User: The target is the bacterial toxin CcdB: MRQFDVHRNLGTTRAGYPYLIVLQSSLFRESDRRVVIPLARTARRSPGNGQLHPVFEIEGQSCSLMTLDLLTVPTDRLGPLVTNLAAESDAIIAAVDWMMNRGFG

The starting nanobody is: EVKLVESGGGLVQPGGSLRLSCAASGSTFSFKAAGWYRQTPGKQRDLVADIIDDGDAVYGDSVKGRFTISRDNTKNTVYLQMNSLKPEDTAVYYCYGISPDHTEYWGQGTQVTVSS

Folding the sequences together gives this model.
Amino acid sequence: MRQFDVHRNLGTTRAGYPYLIVLQSSLFRESDRRVVIPLARTARRSPGNGQLHPVFEIEGQSCSLMTLDLLTVPTDRLGPLVTNLAAESDAIIAAVDWMMNRGFG
Amino acid sequence: EVKLVESGGGLVQPGGSLRLSCAASGSTFSFKAAGWYRQTPGKQRDLVADIIDDGDAVYGDSVKGRFTISRDNTKNTVYLQMNSLKPEDTAVYYCYGISPDHTEYWGQGTQVTVSS
Repeated sequence: MRQFDVHRNLGTTRAGYPYLIVLQSSLFRESDRRVVIPLARTARRSPGNGQLHPVFEIEGQSCSLMTLDLLTVPTDRLGPLVTNLAAESDAIIAAVDWMMNRGFG
Repeated sequence: EVKLVESGGGLVQPGGSLRLSCAASGSTFSFKAAGWYRQTPGKQRDLVADIIDDGDAVYGDSVKGRFTISRDNTKNTVYLQMNSLKPEDTAVYYCYGISPDHTEYWGQGTQVTVSS
């Protein structure tokens, strides 16, 4: 399991968020939990801030990174691997940074 | 080889009911998750319902309260009871299952048509 792996969501939110992207470094792969951000189909969610909620193509569909919905899930709630978005890592990290650092006050 | 076989589709009038079944053959394991997607021509597959190994079930917004998913652990079979059917429920319904090792299995689909 690698950082930026995109898995099908087998958790309780899977109806609204079909995918989860792993933020957790592979250094913590022995944990039974994973830090993830859910991905929603863009047509169903209009997040309004492209830097905080970047859009990626997954299985031919535009999906928004729902950064404010970041959560931990048990590893057995990560379904089959779909793709890896390491090539988009700058946008993903920037969204997390925006959420955590640039809005504090 | 694991094979998913759907049954129970067909033509029904609005307000009617159908029960879909999805049976796994050749499986030596219980599925971690199993359920149904549906697809209309020219559109992506939408989640209808699924049920995971702890019994937790989720439903798509358009079918909540009308559809019920259930699982028979002894037969490795998943059922979808579809009540109060509407014309917009017309689609090909695909069964799927996810093994404990995260292998994804899909059936060939069964047509459900809701029409007067």

Where do they meet?

Advisor: The modelled site is rich in arginine. With each chain numbered sequentially, not by an antibody scheme, the binder's CDR2 loop faces target Arg14 and Arg77, CDR1 reaches target Leu10, and CDR3 lies against target Arg8 and Leu78 through Pro80. Its framework also pairs with target Arg41 and Arg44. All structures and binding outcomes here are predictions, with no measurements behind them.

User: With the starting design as the reference, what do the binder swaps Lys32Asn and Ile52Leu do?

Advisor: Lys32 rests against target Leu10 and Asp76, hydrogen-bonding to the latter's backbone, while Ile52 contacts target Arg77. Computed binding goes down. The mutant has no reliable pose, and neither swap can be blamed alone.

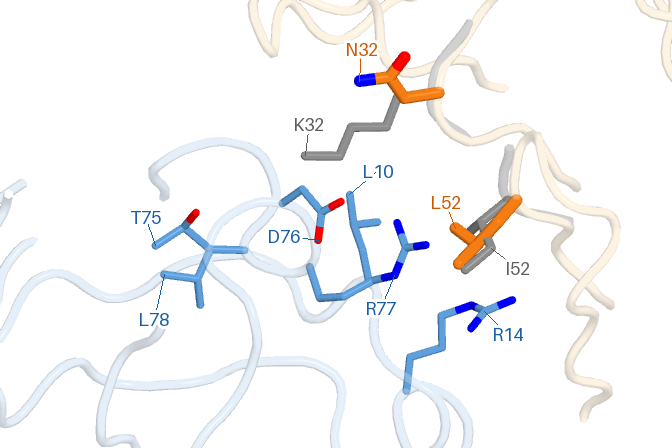
Lys32Asn and Ile52Leu overlaid on the reference pose near target Leu10, Asp76 and Arg77, with old side chains gray, new ones orange and target residues blue. These views use one predicted model apiece and draw its polar contacts as dashes; the discussion ignores those that don't recur across predictions.

User: What about His102Asn?

Advisor: His102, in CDR3, hydrogen-bonds to the backbone of target Leu78 and Gly79 and lies against Gly79 and Pro80. The swap is expected to help, and this mutant becomes the reference. Asparagine keeps the same contacts, so its smaller amide may simply fit this backbone more comfortably.

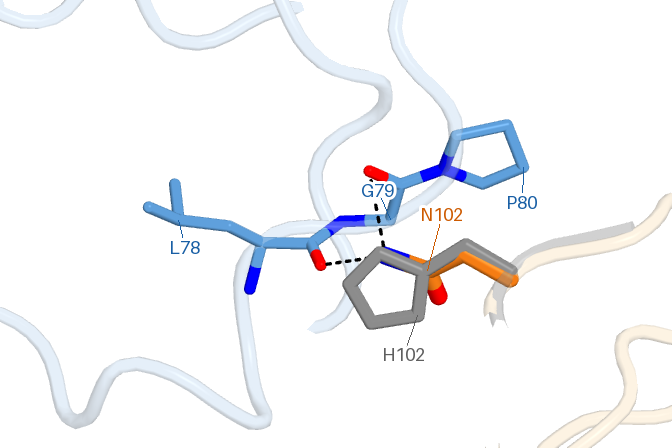
His102Asn beside target Leu78, Gly79 and Pro80.

User: And Asp50Gly?

Advisor: Asp50, in CDR2, sits against target Arg14 and forms a salt bridge with it. Computed binding drops sharply. No dependable pose emerges, but losing the charge pair is a plausible cause.

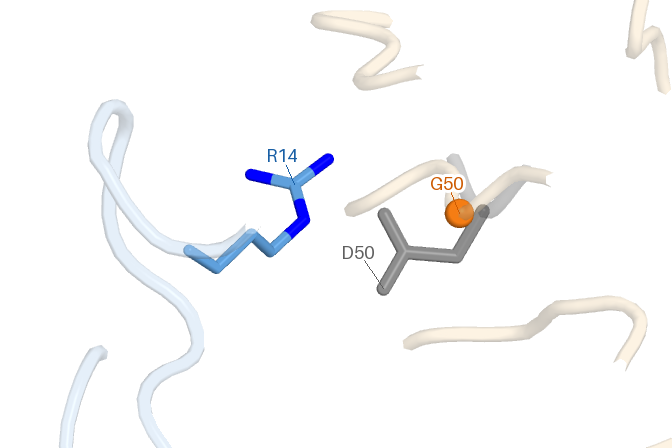
Asp50Gly overlaid on the reference pose near target Arg14.

User: How does Asp50Tyr compare?

Advisor: An aromatic ring replaces that same partner of target Arg14. This is expected to hurt relative to the reference. Its placement is uncertain; tyrosine can stack against arginine, but presumably cannot make up for the missing charge.

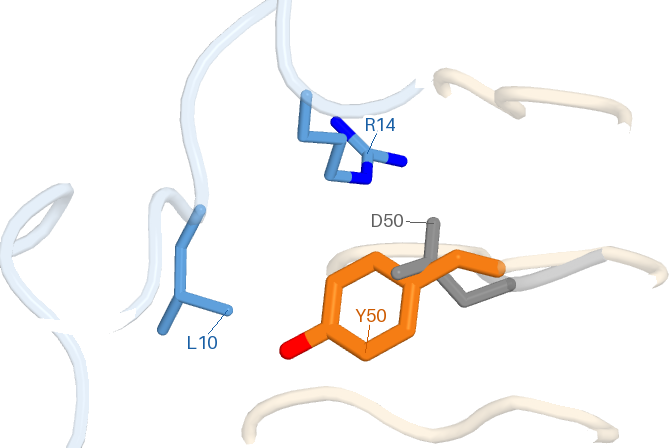
Asp50Tyr overlaid on the reference pose near target Leu10 and Arg14.

User: What happens with Ile51Glu?

Advisor: Ile51, in CDR2, only grazes target Arg14. Computed binding falls steeply, leaving no trustworthy pose. That faint contact doesn't explain it, but this position usually points into a nanobody's core, where a charge could unsettle the loop.

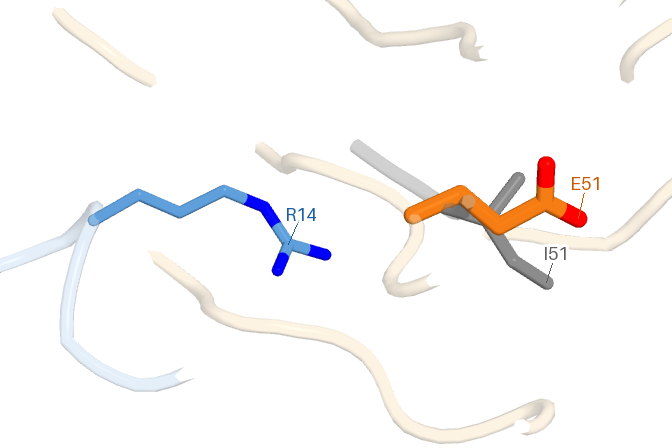
Ile51Glu overlaid on the reference pose near target Arg14.

User: And Ile52Val together with Ala57Glu?

Advisor: In the reference's CDR2, Ile52 lightly brushes target Leu10, Arg14 and Arg77, and Ala57 just reaches Arg14. Computed binding goes up, so both swaps join the reference. Val52 now settles against target Arg14, while Glu57 still hardly meets it. Better fit or added negative charge could be responsible; the effects aren't separated.

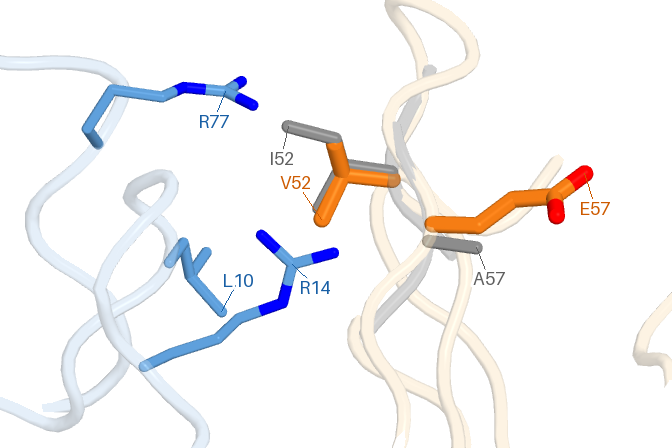
Ile52Val and Ala57Glu near target Leu10, Arg14 and Arg77.

User: What does Asp56Ser do?

Advisor: Asp56, in CDR2, holds target Arg14 through a salt bridge and a hydrogen bond from its own backbone. Computed binding stays about level, and the reference stands. Ser56 keeps the backbone bond and trades the bridge for a hydrogen bond, which may be enough. Elsewhere, binder Gln44, Leu47 and Glu104 lose their packing against target Gln61, Ala15 and Arg8, respectively.

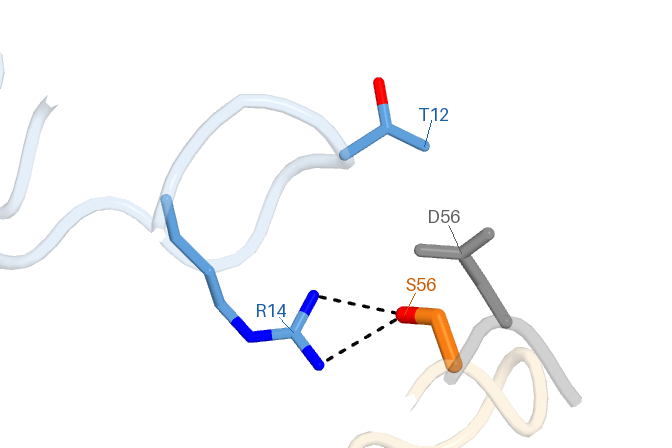
Asp56Ser beside target Thr12 and Arg14.

User: How about Tyr59Ile?

Advisor: Tyr59, at the end of CDR2, skims target Ala15. Little change is expected, and the swap isn't kept. Ile59 makes no consistent target contact, suggesting this position contributes little directly.

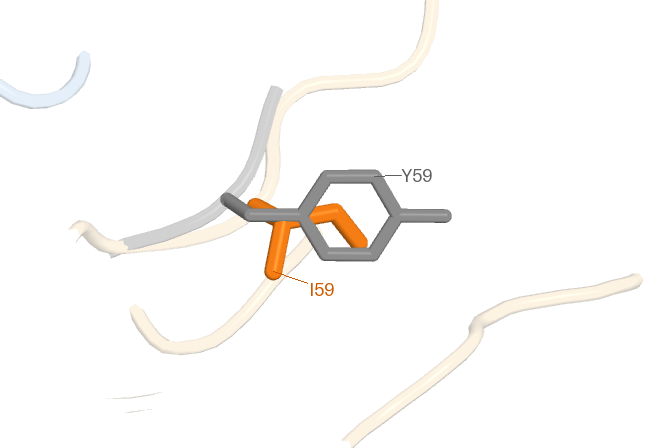
Tyr59Ile, with no target residue near enough to draw.

User: What if Val52Gln is combined with Asn102Trp?

Advisor: Val52 leans on target Arg14, and Asn102 bonds to the backbone of target Leu78 and Gly79. The pair is expected to hurt badly, and its contacts can't be assigned confidently. Tryptophan may crowd that backbone, or glutamine may spoil the packing, but neither is tested alone.

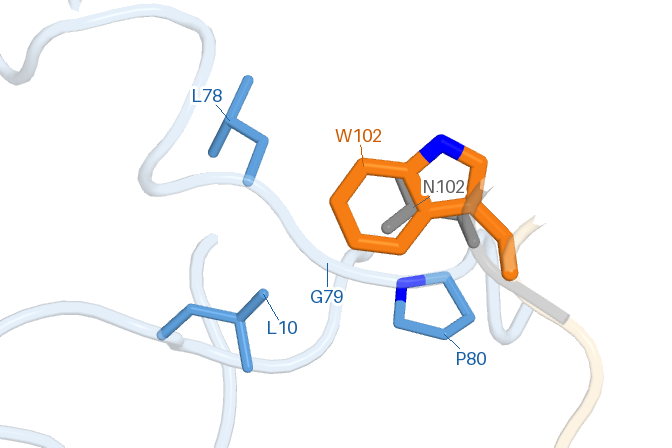
Asn102Trp near target Leu10, Leu78, Gly79 and Pro80.

User: And Asp50Ser?

Advisor: A small hydroxyl replaces the carboxylate paired with target Arg14. Computed binding goes far down. There is no firm pose, but serine apparently cannot stand in for the acid here as it can at binder position 56.

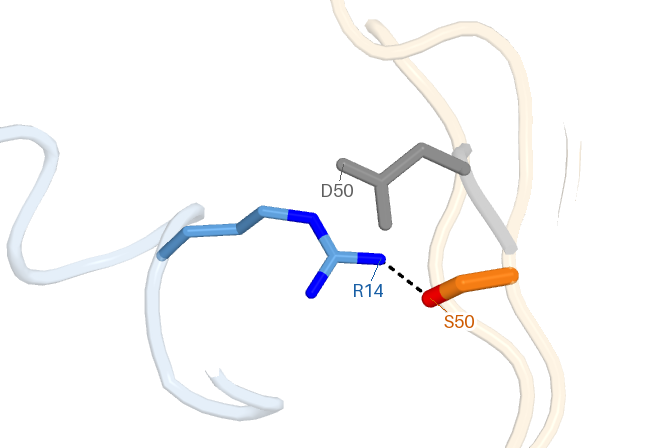
Asp50Ser beside target Arg14.

User: What comes of Ala33Lys?

Advisor: Ala33, in CDR1, has only glancing contact with target Leu10. Computed binding suffers a large drop. The geometry is unresolved, though a long, positive side chain may lack room or be repelled by the target's arginines.

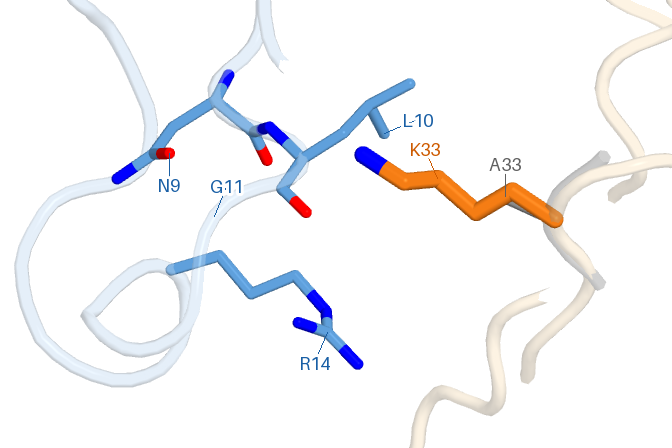
Ala33Lys overlaid on the reference pose near target Leu10 and Arg14.

User: How does Val52Asp fare?

Advisor: Val52 offers a small nonpolar surface to target Arg14. The swap is expected to hurt. Asp52 forms a salt bridge with target Arg77 but gives up the Arg14 packing. The bridge probably doesn't repay that loss and the cost of stripping water from a carboxylate.

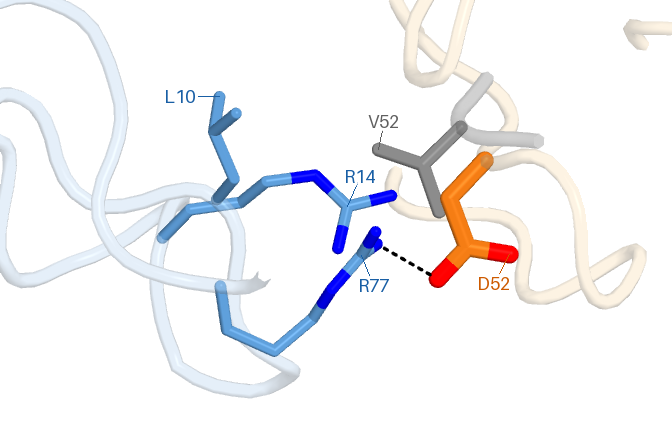
Val52Asp near target Leu10, Arg14 and Arg77.

User: What about Asp50Asn?

Advisor: This neutralizes the salt-bridge partner of target Arg14 while nearly preserving its shape. Computed binding plunges. Even without a reliable pose, so close a substitution points to the charge itself as what matters.

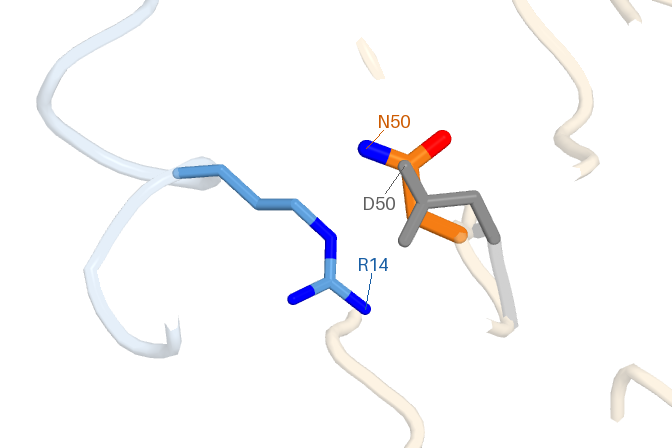
Asp50Asn overlaid on the reference pose near target Arg14.

User: And Asn102Gly?

Advisor: Asn102 supplies hydrogen bonds and packing along target Leu78 through Pro80. Without its side chain, computed binding goes down. Gly102 merely grazes Pro80, and the lost bonds are a likely reason. Binder Lys32 also ends up near the like-charged target Arg77, and binder Leu47 leaves target Ala15.

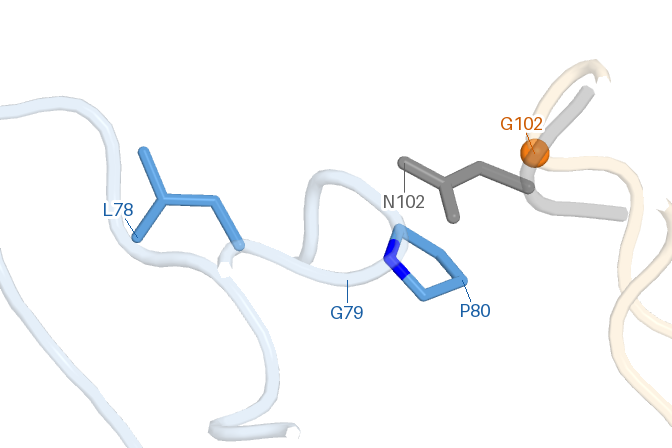
Asn102Gly beside target Leu78, Gly79 and Pro80.

User: What does Val58Asn change?

Advisor: Val58, in CDR2, lies against target Arg14 and Ala15. Computed binding is essentially unchanged, so valine stays. The similarly sized Asn58 keeps both contacts, which may explain the tie, although binder Gln44, Leu47 and Glu104 lose the same packing as with Asp56Ser.

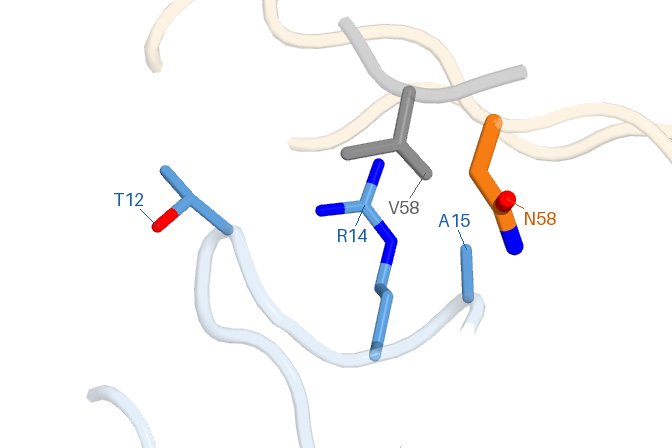
Val58Asn near target Thr12, Arg14 and Ala15.

User: And Asp56Glu with Ile98Gln?

Advisor: Asp56 has its salt bridge and backbone bond to target Arg14, while Ile98, in CDR3, rests on target Pro80. Together the swaps are expected to hurt greatly, and no convincing pose results. The longer acid might misalign, or glutamine might suit the proline ring poorly; their shares are unknown.

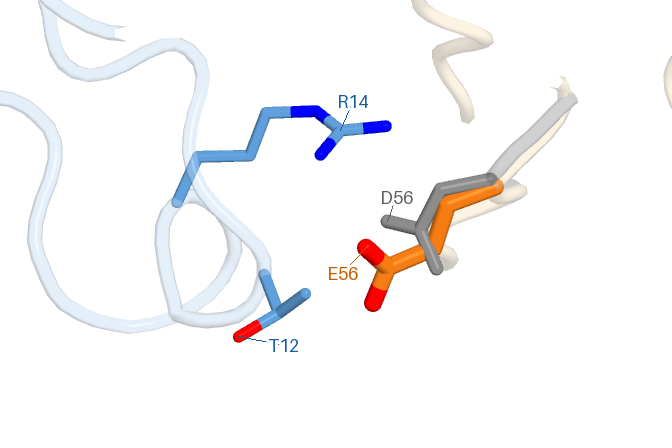
Asp56Glu overlaid on the reference pose near target Thr12 and Arg14.

User: How about Val58Thr?

Advisor: A hydroxyl replaces one methyl of the valine touching target Arg14 and Ala15. Computed binding holds steady, and the reference remains. Thr58 keeps both contacts and adds a hydrogen bond to Arg14, perhaps merely replacing one to water. Binder Glu104 loses its packing against target Arg8.

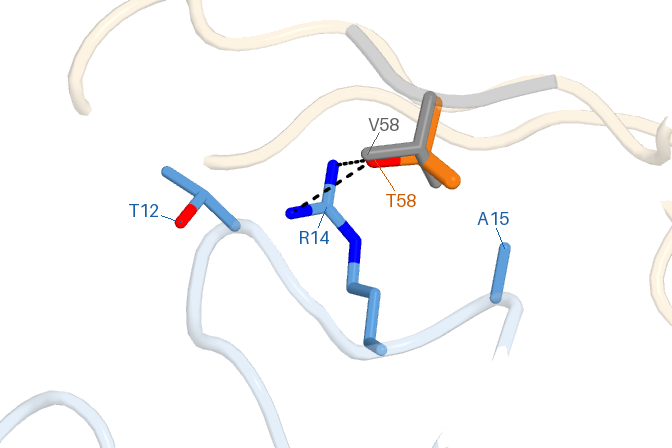
Val58Thr near target Thr12, Arg14 and Ala15.

User: What happens with Ile98Asn?

Advisor: Ile98 makes a nonpolar contact with target Pro80. The swap lowers computed binding. Asn98 still touches Pro80, and binder Asp54 gains a salt bridge with target Arg77, so the contacts alone don't explain it. A polar amide is probably a poorer match for the ring.

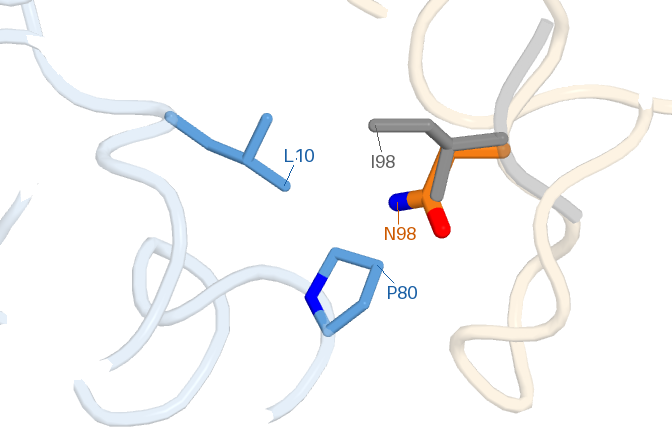
Ile98Asn near target Leu10 and Pro80.

User: And Val58Ala?

Advisor: This trims the side chain lying against target Arg14 and Ala15. It is expected to help, making this mutant the reference. Ala58 retains only the Arg14 packing. Since the roughly valine-sized asparagine and threonine change little, reduced bulk may let the loop settle better.

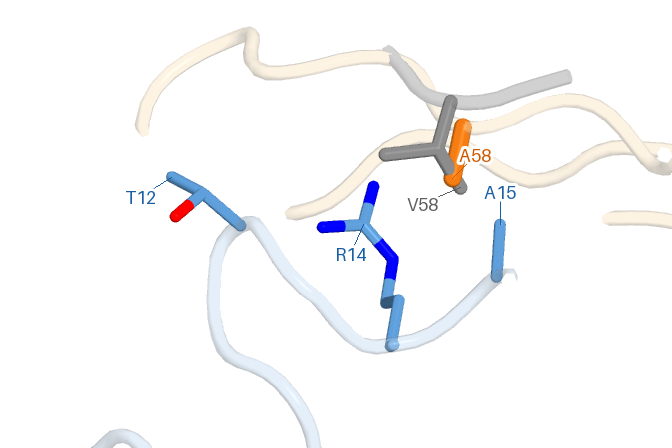
Val58Ala near target Thr12, Arg14 and Ala15.

User: Which design comes out best overall?

Advisor: The one carrying Ile52Val, Ala57Glu, Val58Ala and His102Asn. Its computed binding is far above the start's, with moderate confidence in the predicted interface.

Its sequence is: EVKLVESGGGLVQPGGSLRLSCAASGSTFSFKAAGWYRQTPGKQRDLVADIVDDGDEAYGDSVKGRFTISRDNTKNTVYLQMNSLKPEDTAVYYCYGISPDNTEYWGQGTQVTVSS

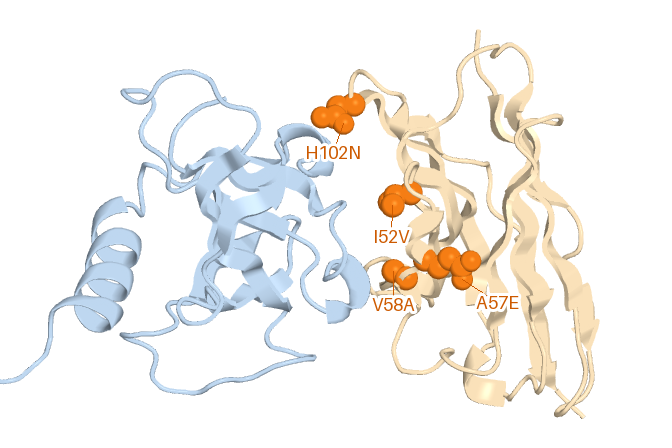
The whole final complex, with the target pale blue, the binder pale orange and side chains that differ from the start as orange spheres.

User: So what does this target want from a binder?

Advisor: The predictions favor a close-fitting, acidic surround for target Arg14. Binder Asp50 is central, since every replacement tried lowers computed binding. Beside it they favor small nonpolar side chains: Ala58, and Val52, whose gain is seen only together with Glu57. Binder position 56 accepts aspartate or serine, both able to bond to that arginine.

Along target Leu78 through Pro80, they favor a compact hydrogen-bonding side chain, binder Asn102, for the backbone and a hydrophobic one, binder Ile98, for the proline. Binder Asp46, Asp53 and Glu104 add modelled salt bridges to target Arg41, Arg77 and Arg8, respectively, though no swap tests them.

The predictions argue against lysine at binder position 33, glutamate at 51, aspartate at 52, asparagine at 98 and glycine at 102. Even on this arginine-rich surface, an acid is expected to help only where it fits.